# Side-chain swaps in an antibody Fv against a polyketide cyclase/dehydrase

The starting design was an antibody Fv that sat across a polyketide cyclase/dehydrase from Actinomycetes, its heavy chain on strands and loops and its light chain reaching onto a helical surface.

Target: MWQHEYTAETAAAPHAVWAVLSDLDHWTDWDTSMEAVALDGPFEVGGTVTMTPIGQEPIVSVITRIEPGRAYADRTGFGGAVLDFSHTLTALPNGGTRVVHRLEITGPDVDRLGPELGPMITEDFPEAMAALLARAERVA

Starting design: VH: QVQLVQSGAEVKKPGASVKVSCKASGYTFTHSFIHWVRQAPGQGLEWMGRISGGNGVAKYAPRLQDRVTMTRDTSTSTVYMELSSLRSEDTAVYYCARSQVNEEPYWGQGTTVTVSS VL: DVVMTQSPLSLPVTLGQPASISCKSSQSLRRRGAPDSLNWFQQRPGQSPRRLIYWALIRDSGVPDRFSGSGSGTDFTLKISRVEAEDVGVYYCMQTYQLPYTFGQGTRLEIK

Structure prediction before any mutation:
């Protein structure tokens, strides 16, 4: 397994962070690496999301976790690798939220593909997190 | 099984237009782009443009932008490429290709367009 | 436009021997938060093209493991570890980093 995570905290409550994460129609407002994100049916575990990175072809992901106020996760396959992305939210004593953005890469080719793809894919986690939290703080 | 079936060969005179169809089956049409790529006899591949199956937004190669139009019909899962003001150098095999980053592209069988006076 | 330059343009190879094809882009294909948007295609005689490699590195499903991609930024390589008769054809690199998408000139692989 190859993995990487980035953690940040906000004064925004977990429900405010969740409101931004679960609004897939406006995902590109905070994730500027994407030119389009489209939910392909109902918002549910097993549902599909079509994500189009800037300058690239569409990618279809499957939603793996929906836990309101706690977690959103999806999974994408790429040849011999499986990429599991998650945002997990933990309430802080002051009413704010700790958010963890995590990528796990598994699969038969992970020893080759993890070190080559993982750093490239996770390079913008800090910028995306900052934008997510800024948006959550405005929604609150 | 993913399948892209293109319309048949065309013979056209200079100045005419051609409209090639590409009917898709075996996948969710709205999840991917359809690209058009052409290949003149004995030559390499030239990207002409792409259209989203989902929202119908097309992007074109600047060299062809004034002459090419791509459209789609979600009810029939069909993409159309129309090239106007044909010239002899437009003689080529025209391919449609369904594309997604994380799935192998599927190509149509190709449509030969011959432009001759 | 991003210019993709392949070398060699003609590649005669003895069966069972390795082959290597170079593709250079006129600018970096690297974008923050994404792998390099470089693809390799094979076109066998009389057939539609077929993608072998995407993101410079990843083999498509069903592509034999004798094919591998490497490189980043502006310099990319397709390698065939042991050439087989079925590998005859033209190989193209293609960038999908920015519009318009562009192909290299092609490398014709032949058995000598």

Binder residues carry H: or L: for heavy or light chain, and target residues have no prefix. Numbering is sequential along each chain. All structures and outcomes here were computed, and none was confirmed by experiment.

CDR-H3 lay along the target from Glu57 to Val60, with H:Val101 and H:Asn102 against Ile59 and Phe78, while CDR-H1 reached Asp40. CDR-L2 covered a hydrophobic patch formed by Phe78, Leu113 and Leu117. In CDR-L1, L:Arg32 made salt bridges to Glu123 and Glu127.

1. The first step was H:Ser32Phe in CDR-H1, where the serine only grazed Pro58. Predicted affinity was higher, and the variant became the working design. The phenylalanine rested against Pro58 and Val60, while H:His31 gave up its contact with Val60. The ring probably covered a nonpolar surface that serine was too small to reach.

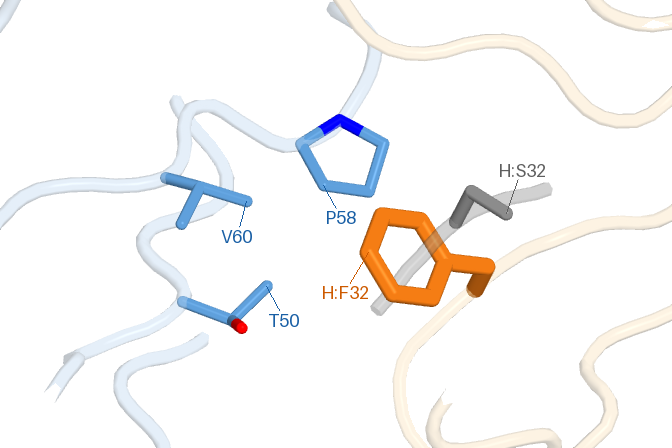
H:Ser32Phe is shown with the old side chain in gray, the new one in orange, and target residues Thr50, Pro58 and Val60 in blue. These views use one predicted model apiece and draw its polar contacts as dashes; some don't hold up in repeat predictions, and the text doesn't count them.

2. L:Leu57Phe changed a CDR-L2 leucine that lay against Glu116 and Leu117 and hydrogen-bonded through its backbone to Arg112. The modelled interaction got stronger, and the swap was kept. The ring retained Glu116 and Leu117 and added Leu113, although the Arg112 bond was lost. Broader coverage of the helix's hydrophobic face seems to have outweighed that loss.

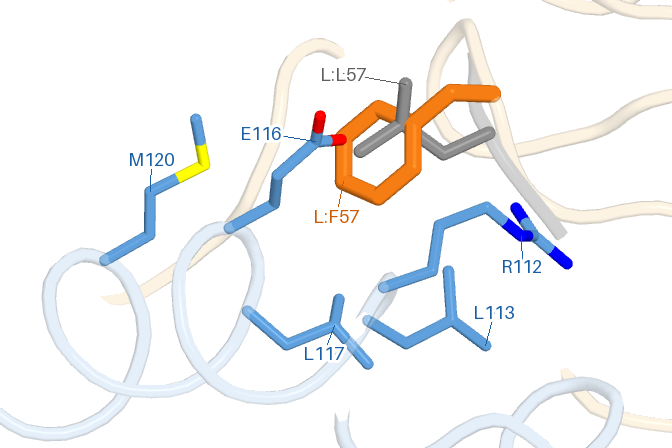
L:Leu57Phe is shown beside target residues Arg112, Leu113, Glu116 and Leu117.

3. H:Asn102Asp altered a CDR-H3 residue that touched Ile59 and Phe78 and hydrogen-bonded to Thr76 and the backbone of Val60 and Gly77. This was a much poorer predicted binder and was set aside. Aspartate kept only the Phe78 contact. It has nearly the shape of asparagine but cannot donate side-chain hydrogen bonds, so the likely costs were the missing donor and a charge beside nonpolar residues.

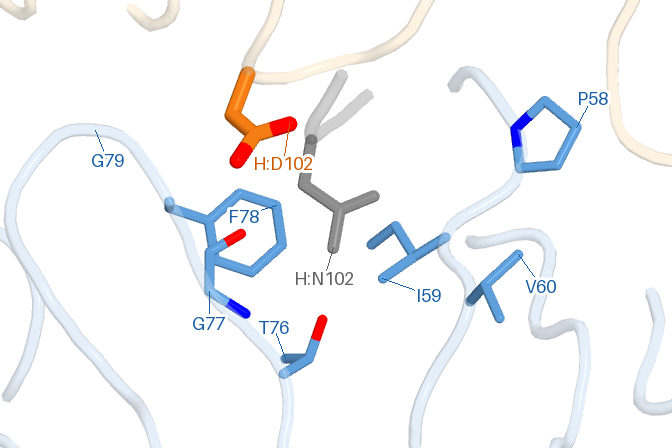
H:Asn102Asp is shown among target residues Ile59, Val60, Thr76, Gly77 and Phe78.

4. H:Phe33Tyr added a hydroxyl to a CDR-H1 ring that leaned on Pro58. Predicted affinity was about the same, so phenylalanine stayed. The tyrosine held Pro58 and gained a hydrogen bond to Glu35, while L:Ile58 lost touch with Phe78. The new bond may have done little more than replace bonds to water.

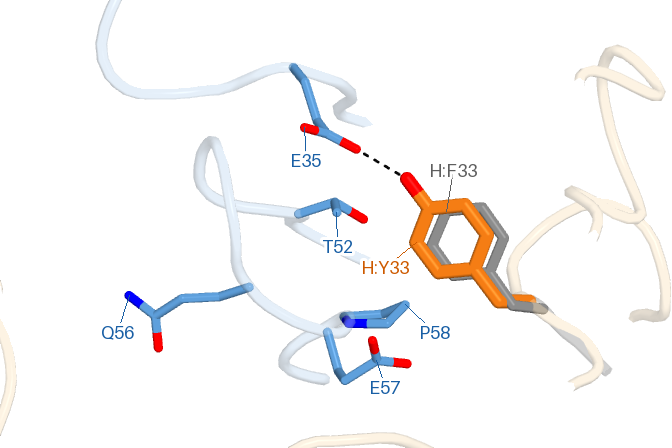
H:Phe33Tyr is shown with target residues Glu35, Thr52, Glu57 and Pro58.

5. H:Asn102Pro replaced the asparagine bonded to Val60, Thr76 and Gly77. The modelled interaction got far weaker, and the working design was unchanged. The Fv shifted on the target, leaving the proline against Leu117 and taking H:Thr28 and H:His31 away from Asp40. Proline has no amide side chain and restricts the backbone, and either feature could have unseated the loop.

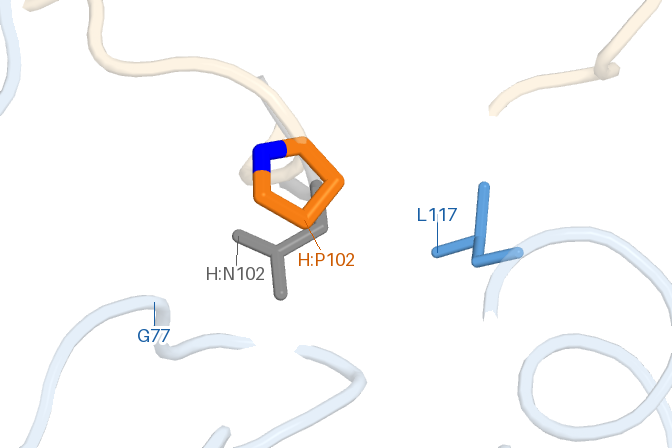
H:Asn102Pro is shown near target residues Gly77 and Leu117, with the earlier binder superimposed on the variant's pose.

6. L:Tyr54Arg changed a framework tyrosine that lay against Phe78 and hydrogen-bonded to the backbone of Gly79. Predicted affinity was lower, and the swap was dropped. Arginine still met Phe78 but made no bond to Gly79. Its long side chain apparently supplied some of the ring's contact without placing a polar group where the hydroxyl had been.

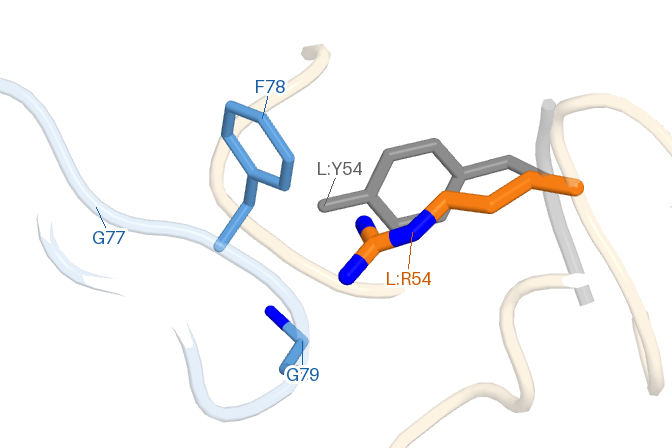
L:Tyr54Arg is shown beside target residues Gly77, Phe78 and Gly79.

7. L:Ala34Leu enlarged a CDR-L1 residue that only brushed Gln56 and Met120 in the working design. The modelled interaction was essentially unchanged, and alanine was retained. Leucine made fuller contact with Gln56, and nothing changed elsewhere. A hydrocarbon against a polar loop residue presumably offered little to gain.

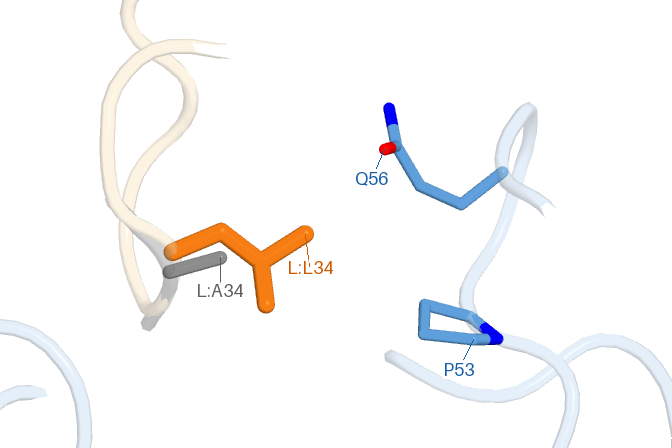
L:Ala34Leu is shown with target residues Pro53 and Gln56.

8. L:Ile58Phe put a ring where a CDR-L2 isoleucine nestled among Phe78, Leu113 and Leu117. The variant was a poorer predicted binder and was not kept. Phenylalanine touched the same residues, but the surrounding contacts rearranged: L:Trp55 lost Leu117 and H:Asn102 lost its bond to Thr76, although L:Arg32 gained a salt bridge to Asp124. The ring may have crowded a space that isoleucine already filled.

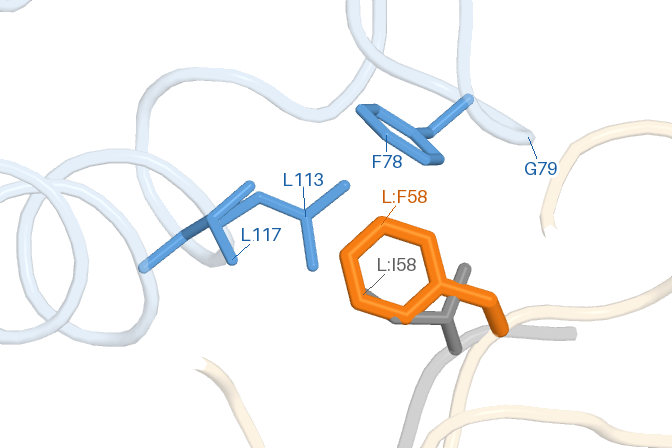
L:Ile58Phe is shown among target residues Phe78, Leu113 and Leu117.

9. H:Ser99Phe replaced a CDR-H3 serine that touched Glu57 and hydrogen-bonded to it. The result was a better predicted binder, and the swap joined the working design. The ring lay against Glu57 without that bond. Meanwhile H:Arg50 gained a salt bridge to Glu35 and a hydrogen bond to the Gln56 backbone, and L:Arg31 settled against Gln56. The benefit may have come from filling space beside Glu57, from these indirect gains, or from both.

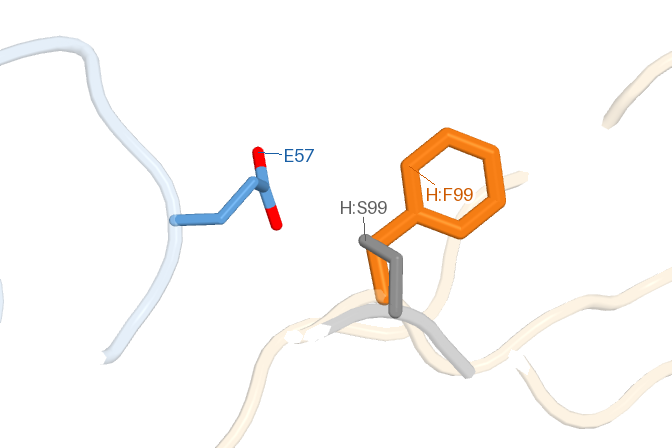
H:Ser99Phe is shown next to target residue Glu57.

10. L:Tyr54Leu returned to the framework tyrosine that contacted Phe78 and bonded to the Gly79 backbone. Predicted affinity was much lower, so tyrosine remained. Leucine scarcely reached Phe78 and made no bond to Gly79, and L:Ile58 lost Leu113. Together with the arginine result, this suggested that both the hydrogen bond and the Phe78 contact mattered, since arginine gave up the former and leucine largely gave up both.

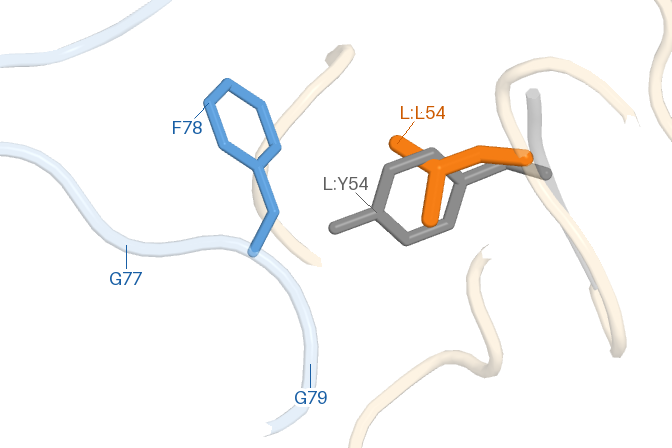
L:Tyr54Leu is shown with target residues Gly77, Phe78 and Gly79.

11. L:Arg31Tyr changed the CDR-L1 arginine that now lay along Gln56 and hydrogen-bonded to it. The modelled interaction became much weaker, and the swap was discarded. Tyrosine met Ile54 instead, and the Fv moved, with CDR-H1 losing contacts at Ala38 and Asp40. A rigid ring probably could not reproduce the flexible reach and polar tip of arginine.

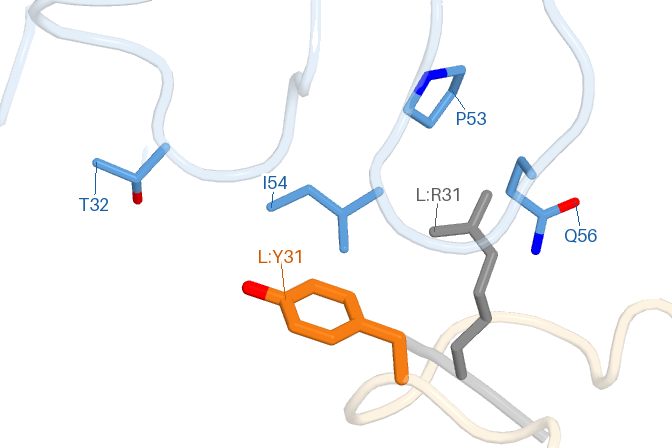
L:Arg31Tyr is shown near target residues Pro53, Ile54 and Gln56.

12. H:Phe99His exchanged the ring resting on Glu57 for a smaller, polar one. Predicted affinity was lower, and the working design kept phenylalanine. Histidine still touched Glu57 but formed no hydrogen bond with it, and H:Arg50 and L:Thr96 lost their bonds to Gln56. With serine also ranking below phenylalanine, this position seemed to reward nonpolar bulk over a polar partner for the glutamate.

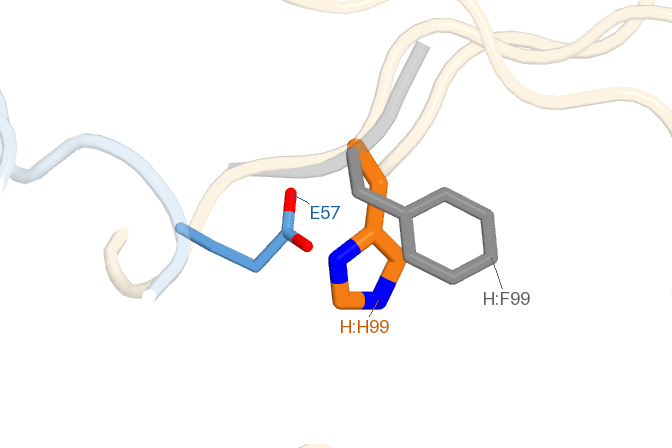
H:Phe99His is shown beside target residue Glu57.

13. H:Asn102Tyr replaced the asparagine, which at this step touched Ile59 and Phe78 and bonded to Thr76 and the Val60 backbone. The variant was a far poorer predicted binder and went no further. The Fv took up a different position, with the tyrosine against Leu83 and away from all the asparagine's partners. The ring was probably too large for the site and, like aspartate and proline, could not supply the amide's hydrogen bonds.

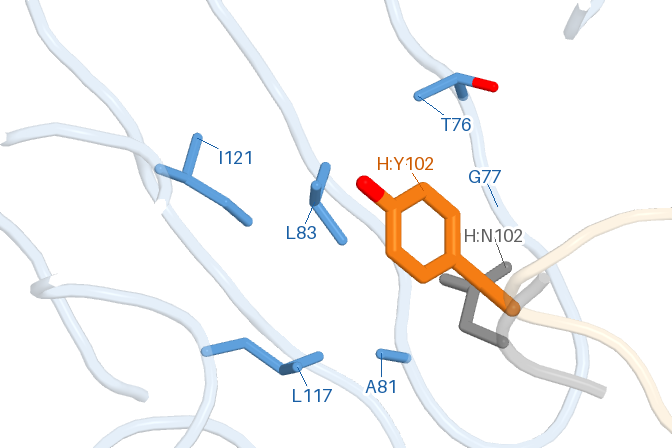
H:Asn102Tyr is shown near target residues Thr76, Gly77, Leu83 and Leu117, with the earlier binder overlaid on the variant's pose.

14. L:Arg31Asp reversed the charge of the arginine that contacted and bonded to Gln56. Predicted affinity was far lower, and arginine stayed. Like tyrosine, aspartate ended up against Ile54 in a shifted complex. Because a neutral ring and a short acid fared alike, losing the arginine's hold on Gln56 was a likelier cause than the negative charge alone.

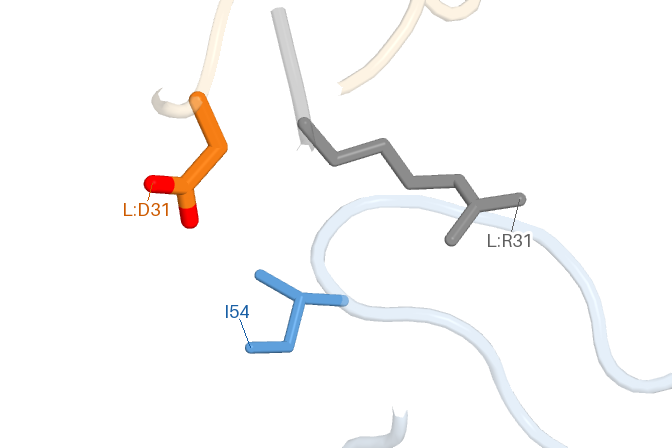
L:Arg31Asp is shown by target residue Ile54, with the earlier binder superimposed on the variant's pose.

15. H:Val101Trp enlarged a CDR-H3 residue that sat among Glu57, Ile59 and Phe78 and shared a backbone-to-backbone hydrogen bond with Pro58. The modelled interaction got much weaker, and valine was retained. Tryptophan kept Ile59 but lost Phe78, and its backbone bonded to Glu57 instead of Pro58 as the Fv moved. The indole was probably too bulky to let the loop keep its register along the target.

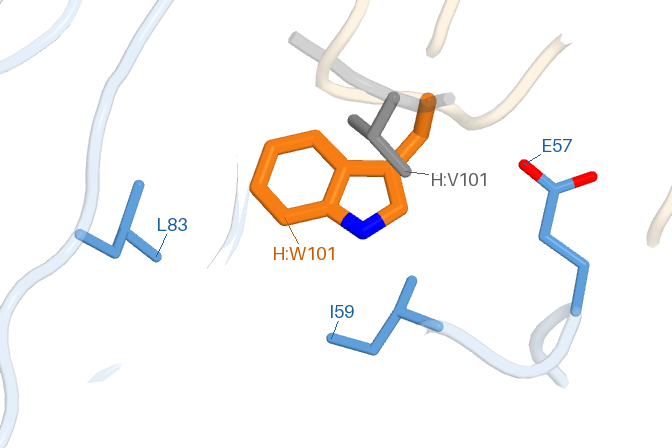
H:Val101Trp is shown with target residues Glu57, Ile59 and Leu83, with the earlier binder overlaid on the variant's pose.

The best variant of the series was the working design from step 9, H:Ser32Phe/H:Ser99Phe/L:Leu57Phe. It was a far better predicted binder than the start, and its interface was modelled with confidence.

Final design: VH: QVQLVQSGAEVKKPGASVKVSCKASGYTFTHFFIHWVRQAPGQGLEWMGRISGGNGVAKYAPRLQDRVTMTRDTSTSTVYMELSSLRSEDTAVYYCARFQVNEEPYWGQGTTVTVSS VL: DVVMTQSPLSLPVTLGQPASISCKSSQSLRRRGAPDSLNWFQQRPGQSPRRLIYWAFIRDSGVPDRFSGSGSGTDFTLKISRVEAEDVGVYYCMQTYQLPYTFGQGTRLEIK

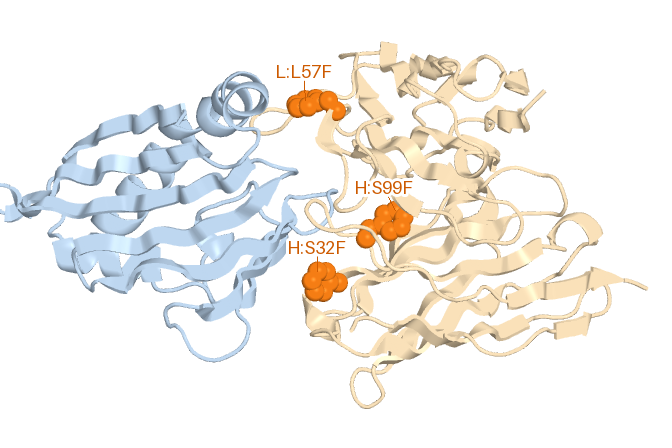
The whole final complex is shown with the target in pale blue, the binder in pale orange, and the side chains of H:Ser32Phe/H:Ser99Phe/L:Leu57Phe as orange spheres.

Against this target, the predictions favored a compact CDR-H3 contact at Ile59 and Phe78, with a small branched side chain at H:Val101 and a neutral amide at H:Asn102 to bond with Thr76 and the Val60 backbone. On the light chain, they favored the ring and hydroxyl of L:Tyr54 at Phe78 and Gly79, and the long hydrogen-bond donor L:Arg31 at Gln56. Every replacement tried at these positions lowered predicted affinity, often moving the whole Fv.

Around that core, the predictions favored phenylalanine where there appeared to be room: H:Phe32 over Pro58 and Val60, H:Phe99 beside Glu57, and L:Phe57 on the helix at Leu113, Glu116 and Leu117. A hydroxyl on H:Phe33 or a leucine for L:Ala34 made little difference. The changes to avoid, by these predictions, were larger rings at the already fitted H:Val101, H:Asn102 and L:Ile58, a smaller polar residue in place of H:Phe99, and swaps that gave up the hydrogen bonds of H:Asn102, L:Tyr54 or L:Arg31.